# A nanobody against a LAGLIDADG homing endonuclease domain

The nanobody covered a helical surface and the strands beside it, where charged side chains bordered a patch of aromatic rings. Its target was a homing endonuclease LAGLIDADG domain-containing protein from Thermoplasmata. All structures and outcomes here were computed predictions, untested by experiment.

Target sequence: MIDTNTAPVIATFIDKRGCFYYRTNERGHHFHTFKISTVDASIIRLLYRLTNMGHVKENTNSNGKITYTWLVHSRSELYHLLTNVIPYLKNRRKEAEEMLEFLKYKRRQHRFTPETARAAVSRRYQPSAK

Starting nanobody: QVQLQESGGGLVQAGGSLRLSCAASGRTDSTSFMAWFRQTPGKEREFVAAIFRYLGIALYADSVKGRLTISRGNAKNTVSLQMNVLKPDDTAVYYCAAGRGVLDGNYAYWGQGTQVTVSS

Backbone model:
Amino acid sequence: MIDTNTAPVIATFIDKRGCFYYRTNERGHHFHTFKISTVDASIIRLLYRLTNMGHVKENTNSNGKITYTWLVHSRSELYHLLTNVIPYLKNRRKEAEEMLEFLKYKRRQHRFTPETARAAVSRRYQPSAK
Amino acid sequence: QVQLQESGGGLVQAGGSLRLSCAASGRTDSTSFMAWFRQTPGKEREFVAAIFRYLGIALYADSVKGRLTISRGNAKNTVSLQMNVLKPDDTAVYYCAAGRGVLDGNYAYWGQGTQVTVSS
Repeated sequence: MIDTNTAPVIATFIDKRGCFYYRTNERGHHFHTFKISTVDASIIRLLYRLTNMGHVKENTNSNGKITYTWLVHSRSELYHLLTNVIPYLKNRRKEAEEMLEFLKYKRRQHRFTPETARAAVSRRYQPSAK
Repeated sequence: QVQLQESGGGLVQAGGSLRLSCAASGRTDSTSFMAWFRQTPGKEREFVAAIFRYLGIALYADSVKGRLTISRGNAKNTVSLQMNVLKPDDTAVYYCAAGRGVLDGNYAYWGQGTQVTVSS
């Protein structure tokens, strides 16, 4: 269970090792995932234990080296992960925020609508740099 | 402060193609996406496509899927809209926009627009 004690720890690993993937196939289907890969199995086991989400894979390269991957591809799991860790992210915060926006889009309508865009236009926001 | 400049509009025959470009300058790191909207006289602005700055996720309105393609440009802080198989209904002023949240309506910056006219 992710809480205020575990979220900073998870965020540290995401900042260092997180990978956000996105692609679209030829038929327009969107694929997304998040993963962390390392040779250190203890880090992957810790991430799985702290979150109780995703799954673990292992790959062996041509040299016999084993890499362990924590993979979170479920929309609901990734949504939950990102909402809890974004406040503690530094280097990967903007990528995480973009992924979260996309996951909201997928949950809400499966497509972008004019009403959503018009609401966006009516609520202008100045960057804090001003 | 983000300034947006559109280019690439013009007159084209139905079935033809155009490539629109939008260049962003200023404090561009304050935005997370760039988008294209279009507007015909007497109607509200219509969402066309958006692309996220860091991950490159592209979203499209149903009315343009398969014909229009948004991509990040080769130049830093640019996006392109490739428009193929153009129809007279695509005639509009095309606006570039930028903001922080596509679904939450945070389009803080807009360009001046570029006219696209598709003749039958």

Numbering is sequential along each chain and follows no antibody scheme. Initially, the binder's CDR2 loop lay around target Glu98, while CDR3 reached target Lys104 and Tyr105. Each variant was made from, and compared with, the best design so far, called the baseline.

## CDR2 and CDR3 along the helix

The first variant combined Ile57Ser, Val102Leu and Leu103Asp. Binder Ile57 had rested against target Tyr22 and Phe102, Val102 had grazed target Glu101, and Leu103 had lain against target Lys104 and Tyr105. The set was predicted to boost binding and became the baseline. In a different pose, Ser57 retained target Tyr22, Leu102 met target Phe102 and Tyr105, and Asp103 formed a salt bridge with target Arg108. Leucine's longer reach and the charge pair may both have helped.

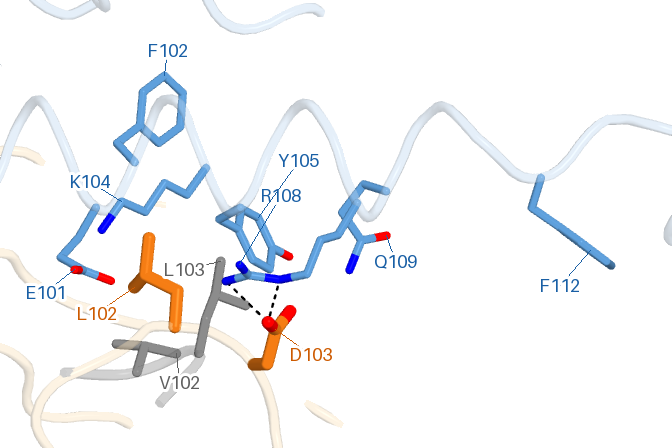
Leu103Asp and Val102Leu, with old side chains gray, new ones orange, and target residues including Phe102, Tyr105 and Arg108 blue. Each close-up shows one of several predicted models, with close polar atoms joined by dashes; the discussion ignores those that don't recur across predictions.

Next came Leu55Ile, Leu59Tyr and Gly105Lys. Binder Leu55 had nestled among target Phe20, Glu95, Glu98 and Met99, and Leu59 against target Tyr22, His30 and Phe102; Gly105 had no steady partner. Predicted binding diminished sharply. The nanobody could not be placed reliably, leaving no contacts to explain the loss.

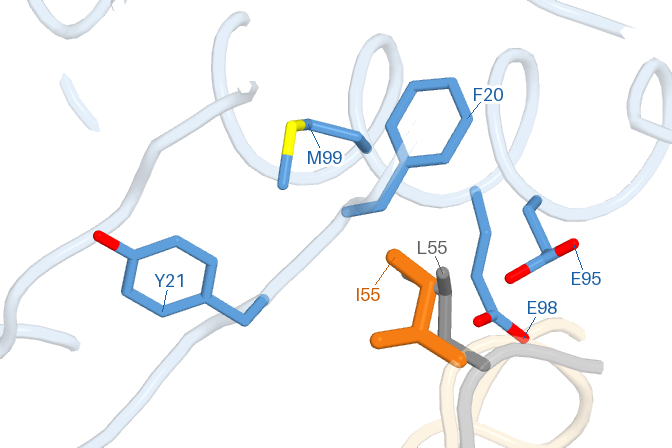
Leu55Ile beside target Phe20, Glu95, Glu98 and Met99.

## The CDR2 tip and its neighbours

Tyr54Lys was paired with Ser57Trp. Binder Tyr54 had leaned on target Lys94, Glu95 and Glu98, and Ser57 on target Tyr22. The pair was predicted to diminish binding greatly, and no dependable pose emerged. Tryptophan may have been too bulky, or lysine poorly suited beside target Lys94.

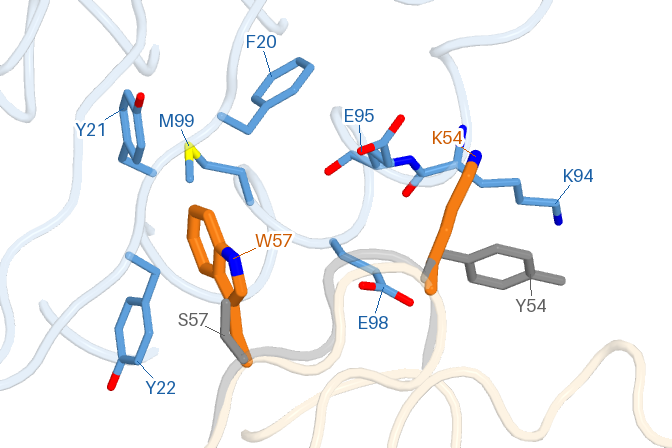
Ser57Trp and Tyr54Lys laid onto the baseline pose, near target Tyr22, Lys94 and Glu98.

Another variant carried Tyr54Thr, Ser57Arg and Leu102Ile, changing the same two CDR2 contacts and the leucine against target Phe102 and Tyr105. A large loss of binding was predicted, with the placement uncertain. Crowding at binder position 57 was again plausible, though not separable from the other changes.

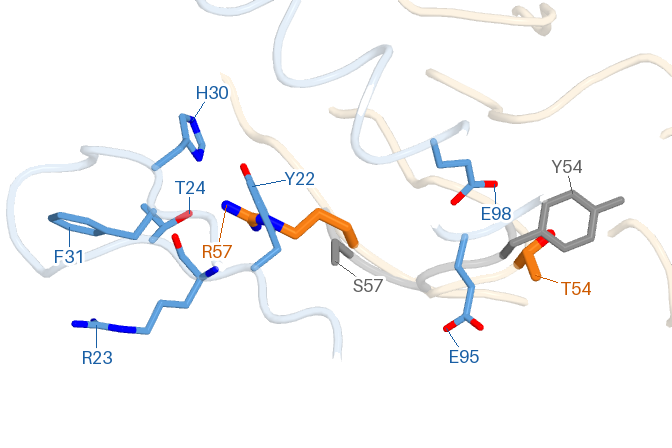
Tyr54Thr and Ser57Arg laid onto the baseline pose, near target Tyr22, His30 and Glu95.

Tyr54Arg, Leu55Trp and Asp103Leu replaced two residues lying against target Glu95 and Glu98, along with the partner of target Arg108. Together they were predicted to diminish binding severely. No trustworthy pose resulted; an overfilled site at binder position 55 and removal of the salt bridge were possible causes.

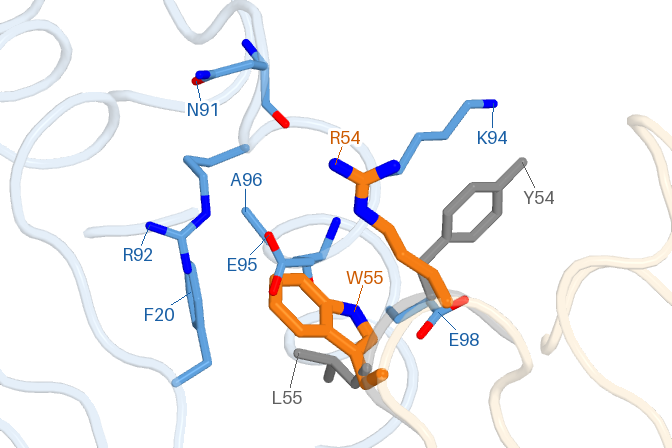
Leu55Trp and Tyr54Arg laid onto the baseline pose, near target Phe20, Lys94 and Glu95.

Phe52Leu and Leu102Ile altered two contacts with target Phe102. Binder Phe52 had also touched target Glu98, and Leu102 target Tyr105. Modelled binding fell steeply, and the pose was unresolved. Both replacements preserved hydrophobicity, suggesting that shape mattered: isoleucine, for example, branches closer to the backbone than leucine.

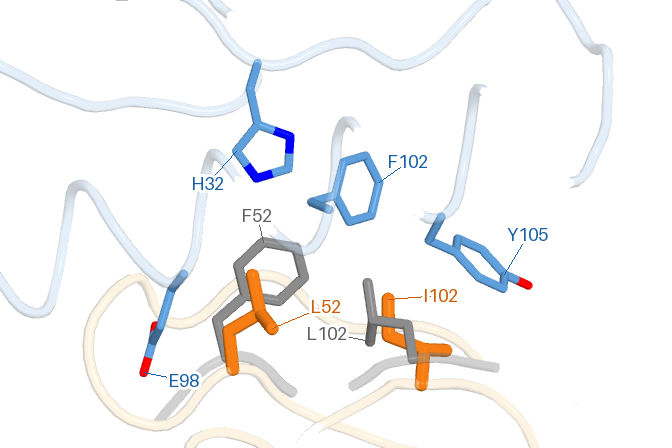
Phe52Leu and Leu102Ile with target His32, Glu98, Phe102 and Tyr105.

Arg53Pro, Leu55Gln and Arg100Pro followed. Binder Arg53 and Leu55 had made backbone hydrogen bonds to target Glu98, while Arg100 had brushed target Glu101. This combination was predicted to diminish binding heavily and gave no reliable complex. Proline lacks a backbone NH and may have distorted the loops, while polar glutamine may have suited target Phe20 and Met99 poorly.

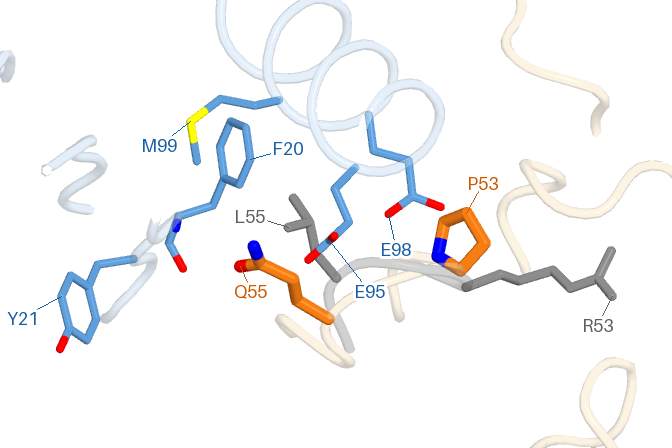
Leu55Gln and Arg53Pro laid onto the baseline pose, near target Phe20, Glu98 and Met99.

Arg53His and Leu55Ile changed the same two backbone partners of target Glu98. Predicted binding was essentially unchanged, and the baseline stayed. In a shifted pose, His53 only grazed Glu98, whereas Ile55 kept leucine's contacts and added target Tyr21 and Tyr22. Binder Gly56 and Ser57 gained hydrogen bonds, but binder Ser32 and Phe33 lost packing, so gains and losses may have cancelled.

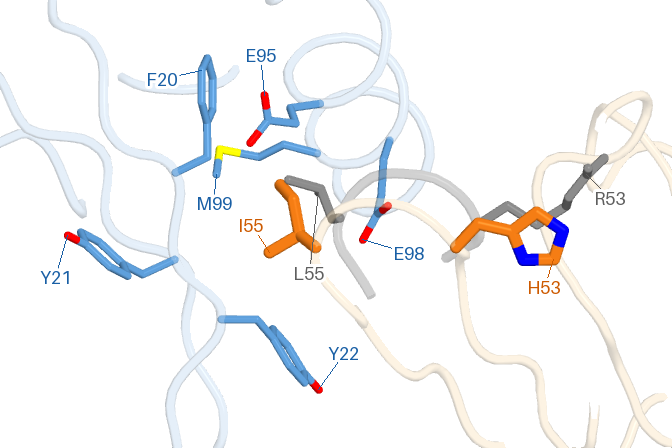
Leu55Ile and Arg53His with target Phe20, Tyr21, Tyr22 and Glu98.

## The aromatic patch around target Phe102

Leu59Phe, Arg100Lys and Leu102Phe were tried together. Both binder leucines had contacted target Phe102, and Arg100 had skimmed target Glu101. The variant was predicted to diminish binding. As the pose moved, both new rings reached target Phe112, but binder position 59 lost target Tyr22 and binder position 102 lost target Phe102. Binder Phe33 also left target Glu98 and Glu101. New contacts elsewhere apparently did not compensate.

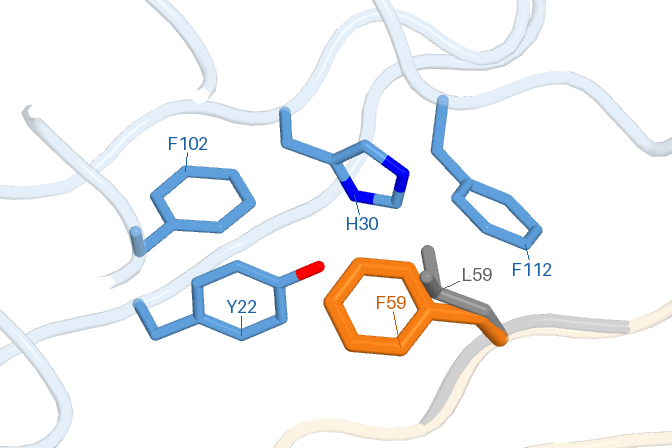
Leu59Phe near target His30, Phe102 and Phe112, with the old binder laid onto the new pose.

Phe52Gly came with Leu59Tyr. Binder Phe52 had covered target Glu98 and Phe102, and Leu59 had met target Tyr22, His30 and Phe102. A large boost in binding was predicted, making this the baseline. The pose shifted, setting Tyr59 against target Phe102, Tyr105 and Lys106. Gly52 made little contact, but binder Phe33 reached target Phe102, and binder Gly56 and Ser57 gained hydrogen bonds to target Glu98 and His32, respectively. Removing the ring may have let the loop settle, although neither replacement was tested alone.

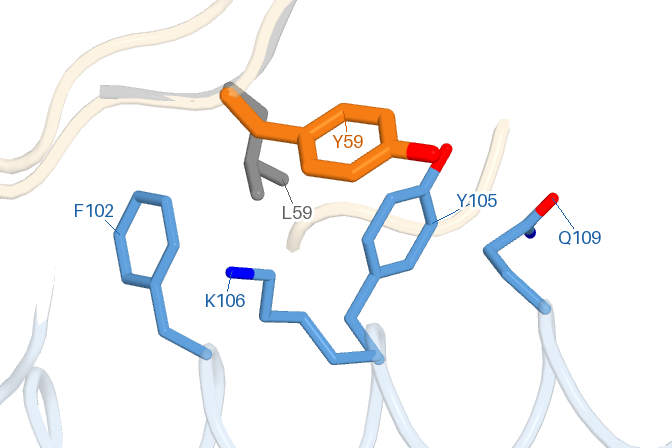
Leu59Tyr near target Phe102, Tyr105, Lys106 and Gln109, with the old binder laid onto the new pose.

## CDR2 beside the strands

Tyr54Val, Ala58Trp and Gly105Ser made up the next variant. Binder Tyr54 had touched target Lys94 and Glu95, Ala58 had a backbone hydrogen bond to target Tyr22, and Gly105 lacked a stable contact. Computed binding diminished. Val54 kept tyrosine's partners and Ser105 remained free, but Trp58 moved to target Thr24 and His30. Binder Ser57 lost packing and a hydrogen bond with target Glu98, perhaps because the larger neighbour displaced the loop.

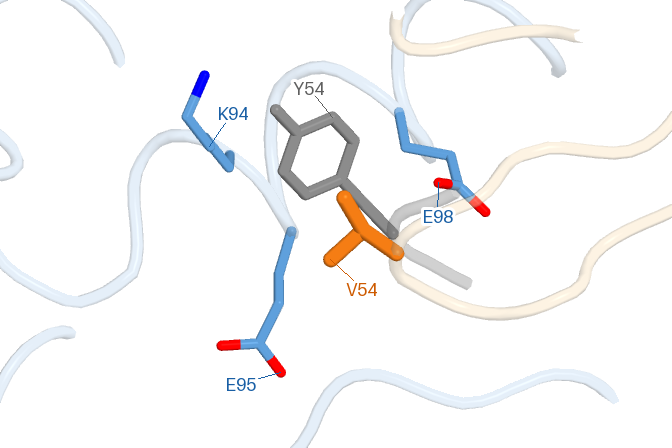
Tyr54Val with target Lys94, Glu95 and Glu98.

Gly56Arg and Ser57His replaced two residues hydrogen-bonded to target Glu98; the serine had also bonded to target His32. The pair was predicted to diminish binding strongly. His57 kept the His32 bond, but neither new residue bonded to Glu98, and binder Leu102 lost its hold on target Glu101. This turn probably needed small residues to fit around the glutamate.

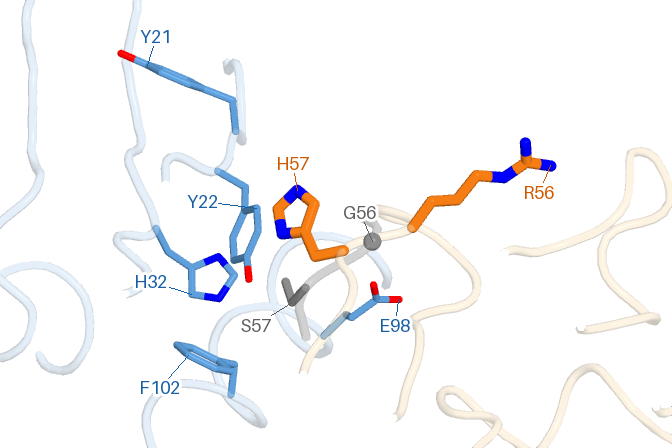
Ser57His and Gly56Arg with target Tyr22, His32 and Glu98.

## CDR1 and the adjoining loops

Phe33Tyr was combined with Asp104Val. Binder Phe33 had spanned target Glu98, Glu101 and Phe102, while Asp104 had no consistent partner. Predicted binding held about level, so neither was kept. In a shifted pose, Tyr33 packed only against Glu101, Val104 found no steady contact, and binder Leu102 lost target Phe102. A new hydrogen bond from binder Tyr59 to that residue's backbone may have offset the losses.

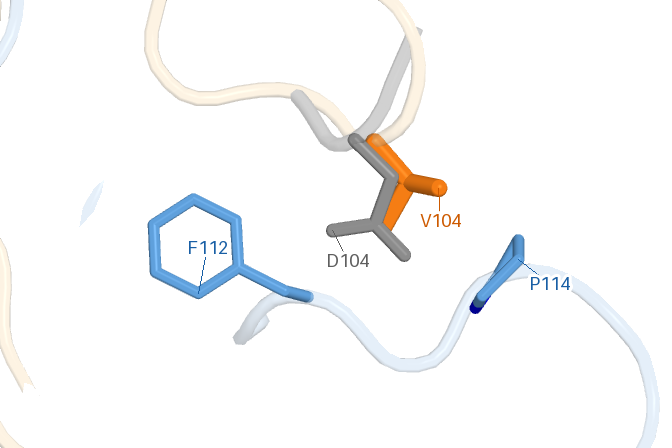
Asp104Val near target Phe112 and Pro114, with the old binder laid onto the new pose.

Ser32Tyr, Phe33Leu and Leu102Pro were introduced together. Binder Ser32 had grazed target Lys94, and both Phe33 and Leu102 had pressed against target Glu101 and Phe102. The prediction was for greatly diminished binding. Tyr32 gained packing and a hydrogen bond with target Glu97, but Leu33 and Pro102 both lost Glu101. Weaker coverage of the helix, with proline unable to donate a backbone hydrogen bond, was a likely cause.

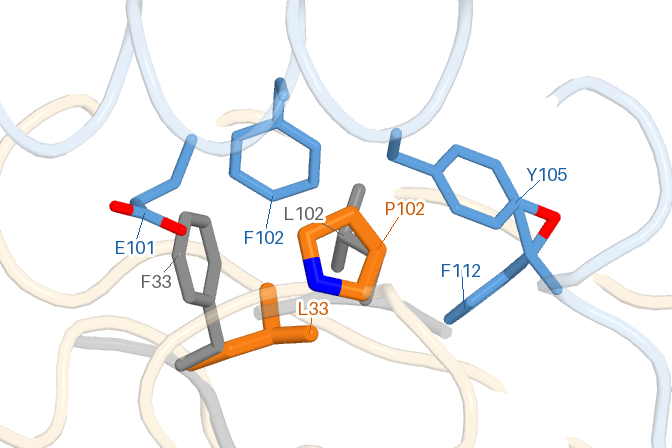
Leu102Pro and Phe33Leu near target Glu101, Phe102 and Tyr105, with the old binder laid onto the new pose.

Phe33Tyr was then paired with Leu55Ile. The phenylalanine had lain across target Glu98, Glu101 and Phe102, and the leucine among target Phe20, Glu95, Glu98 and Met99. This pairing was predicted to boost binding and was carried forward. Tyr33 retained Glu101 and Phe102, Ile55 kept leucine's partners, and binder Leu102 lost its backbone bond to Glu101. These contacts did not explain the gain.

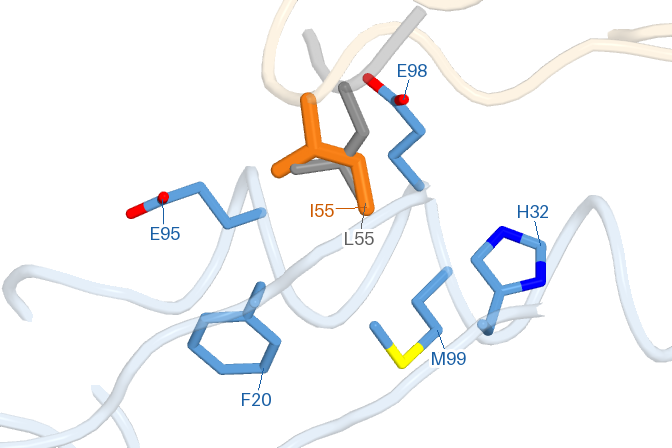
Leu55Ile with target Phe20, His32, Glu95, Glu98 and Met99.

## The whole interface

That variant was the best overall, with predicted binding far above the start and a confidently modelled interface. It carried Phe33Tyr, Phe52Gly, Leu55Ile, Ile57Ser, Leu59Tyr, Val102Leu and Leu103Asp.

Final nanobody: QVQLQESGGGLVQAGGSLRLSCAASGRTDSTSYMAWFRQTPGKEREFVAAIGRYIGSAYYADSVKGRLTISRGNAKNTVSLQMNVLKPDDTAVYYCAAGRGLDDGNYAYWGQGTQVTVSS

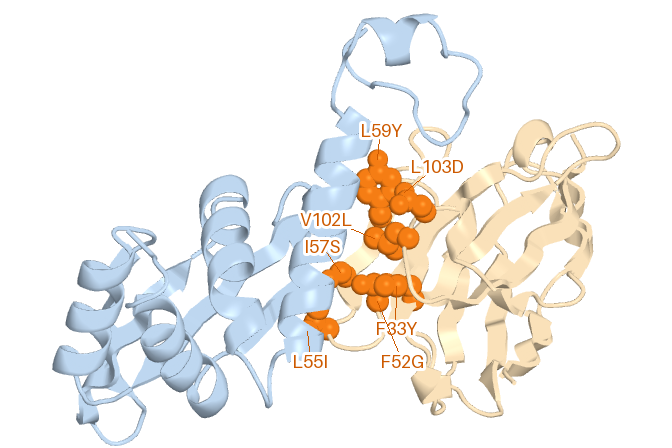
The final complex, with the target pale blue, the binder pale orange, and side chains differing from the start as orange spheres.

The predictions favored a CDR2 loop that surrounded target Glu98 with backbone hydrogen bonds from binder positions 53 to 57. That arrangement suited Tyr54, isoleucine or leucine at 55 against target Phe20 and Met99, and small residues in Gly56, Ser57 and Ala58. Around target Phe102, they favored an aromatic ring at binder position 33, Tyr59 together with Gly52, and Leu102, with Asp103 nearby to pair with target Arg108.

Choices to avoid, all seen only in combination, were bulky residues at binder positions 56 to 58, tryptophan or glutamine at 55, proline at 53, 100 or 102, and replacement of Tyr54 or Leu102. Context also mattered: Leu55Ile and Leu59Tyr both reached the final design, yet predicted binding fell sharply when they accompanied binder Lys105 with Phe52 still in place.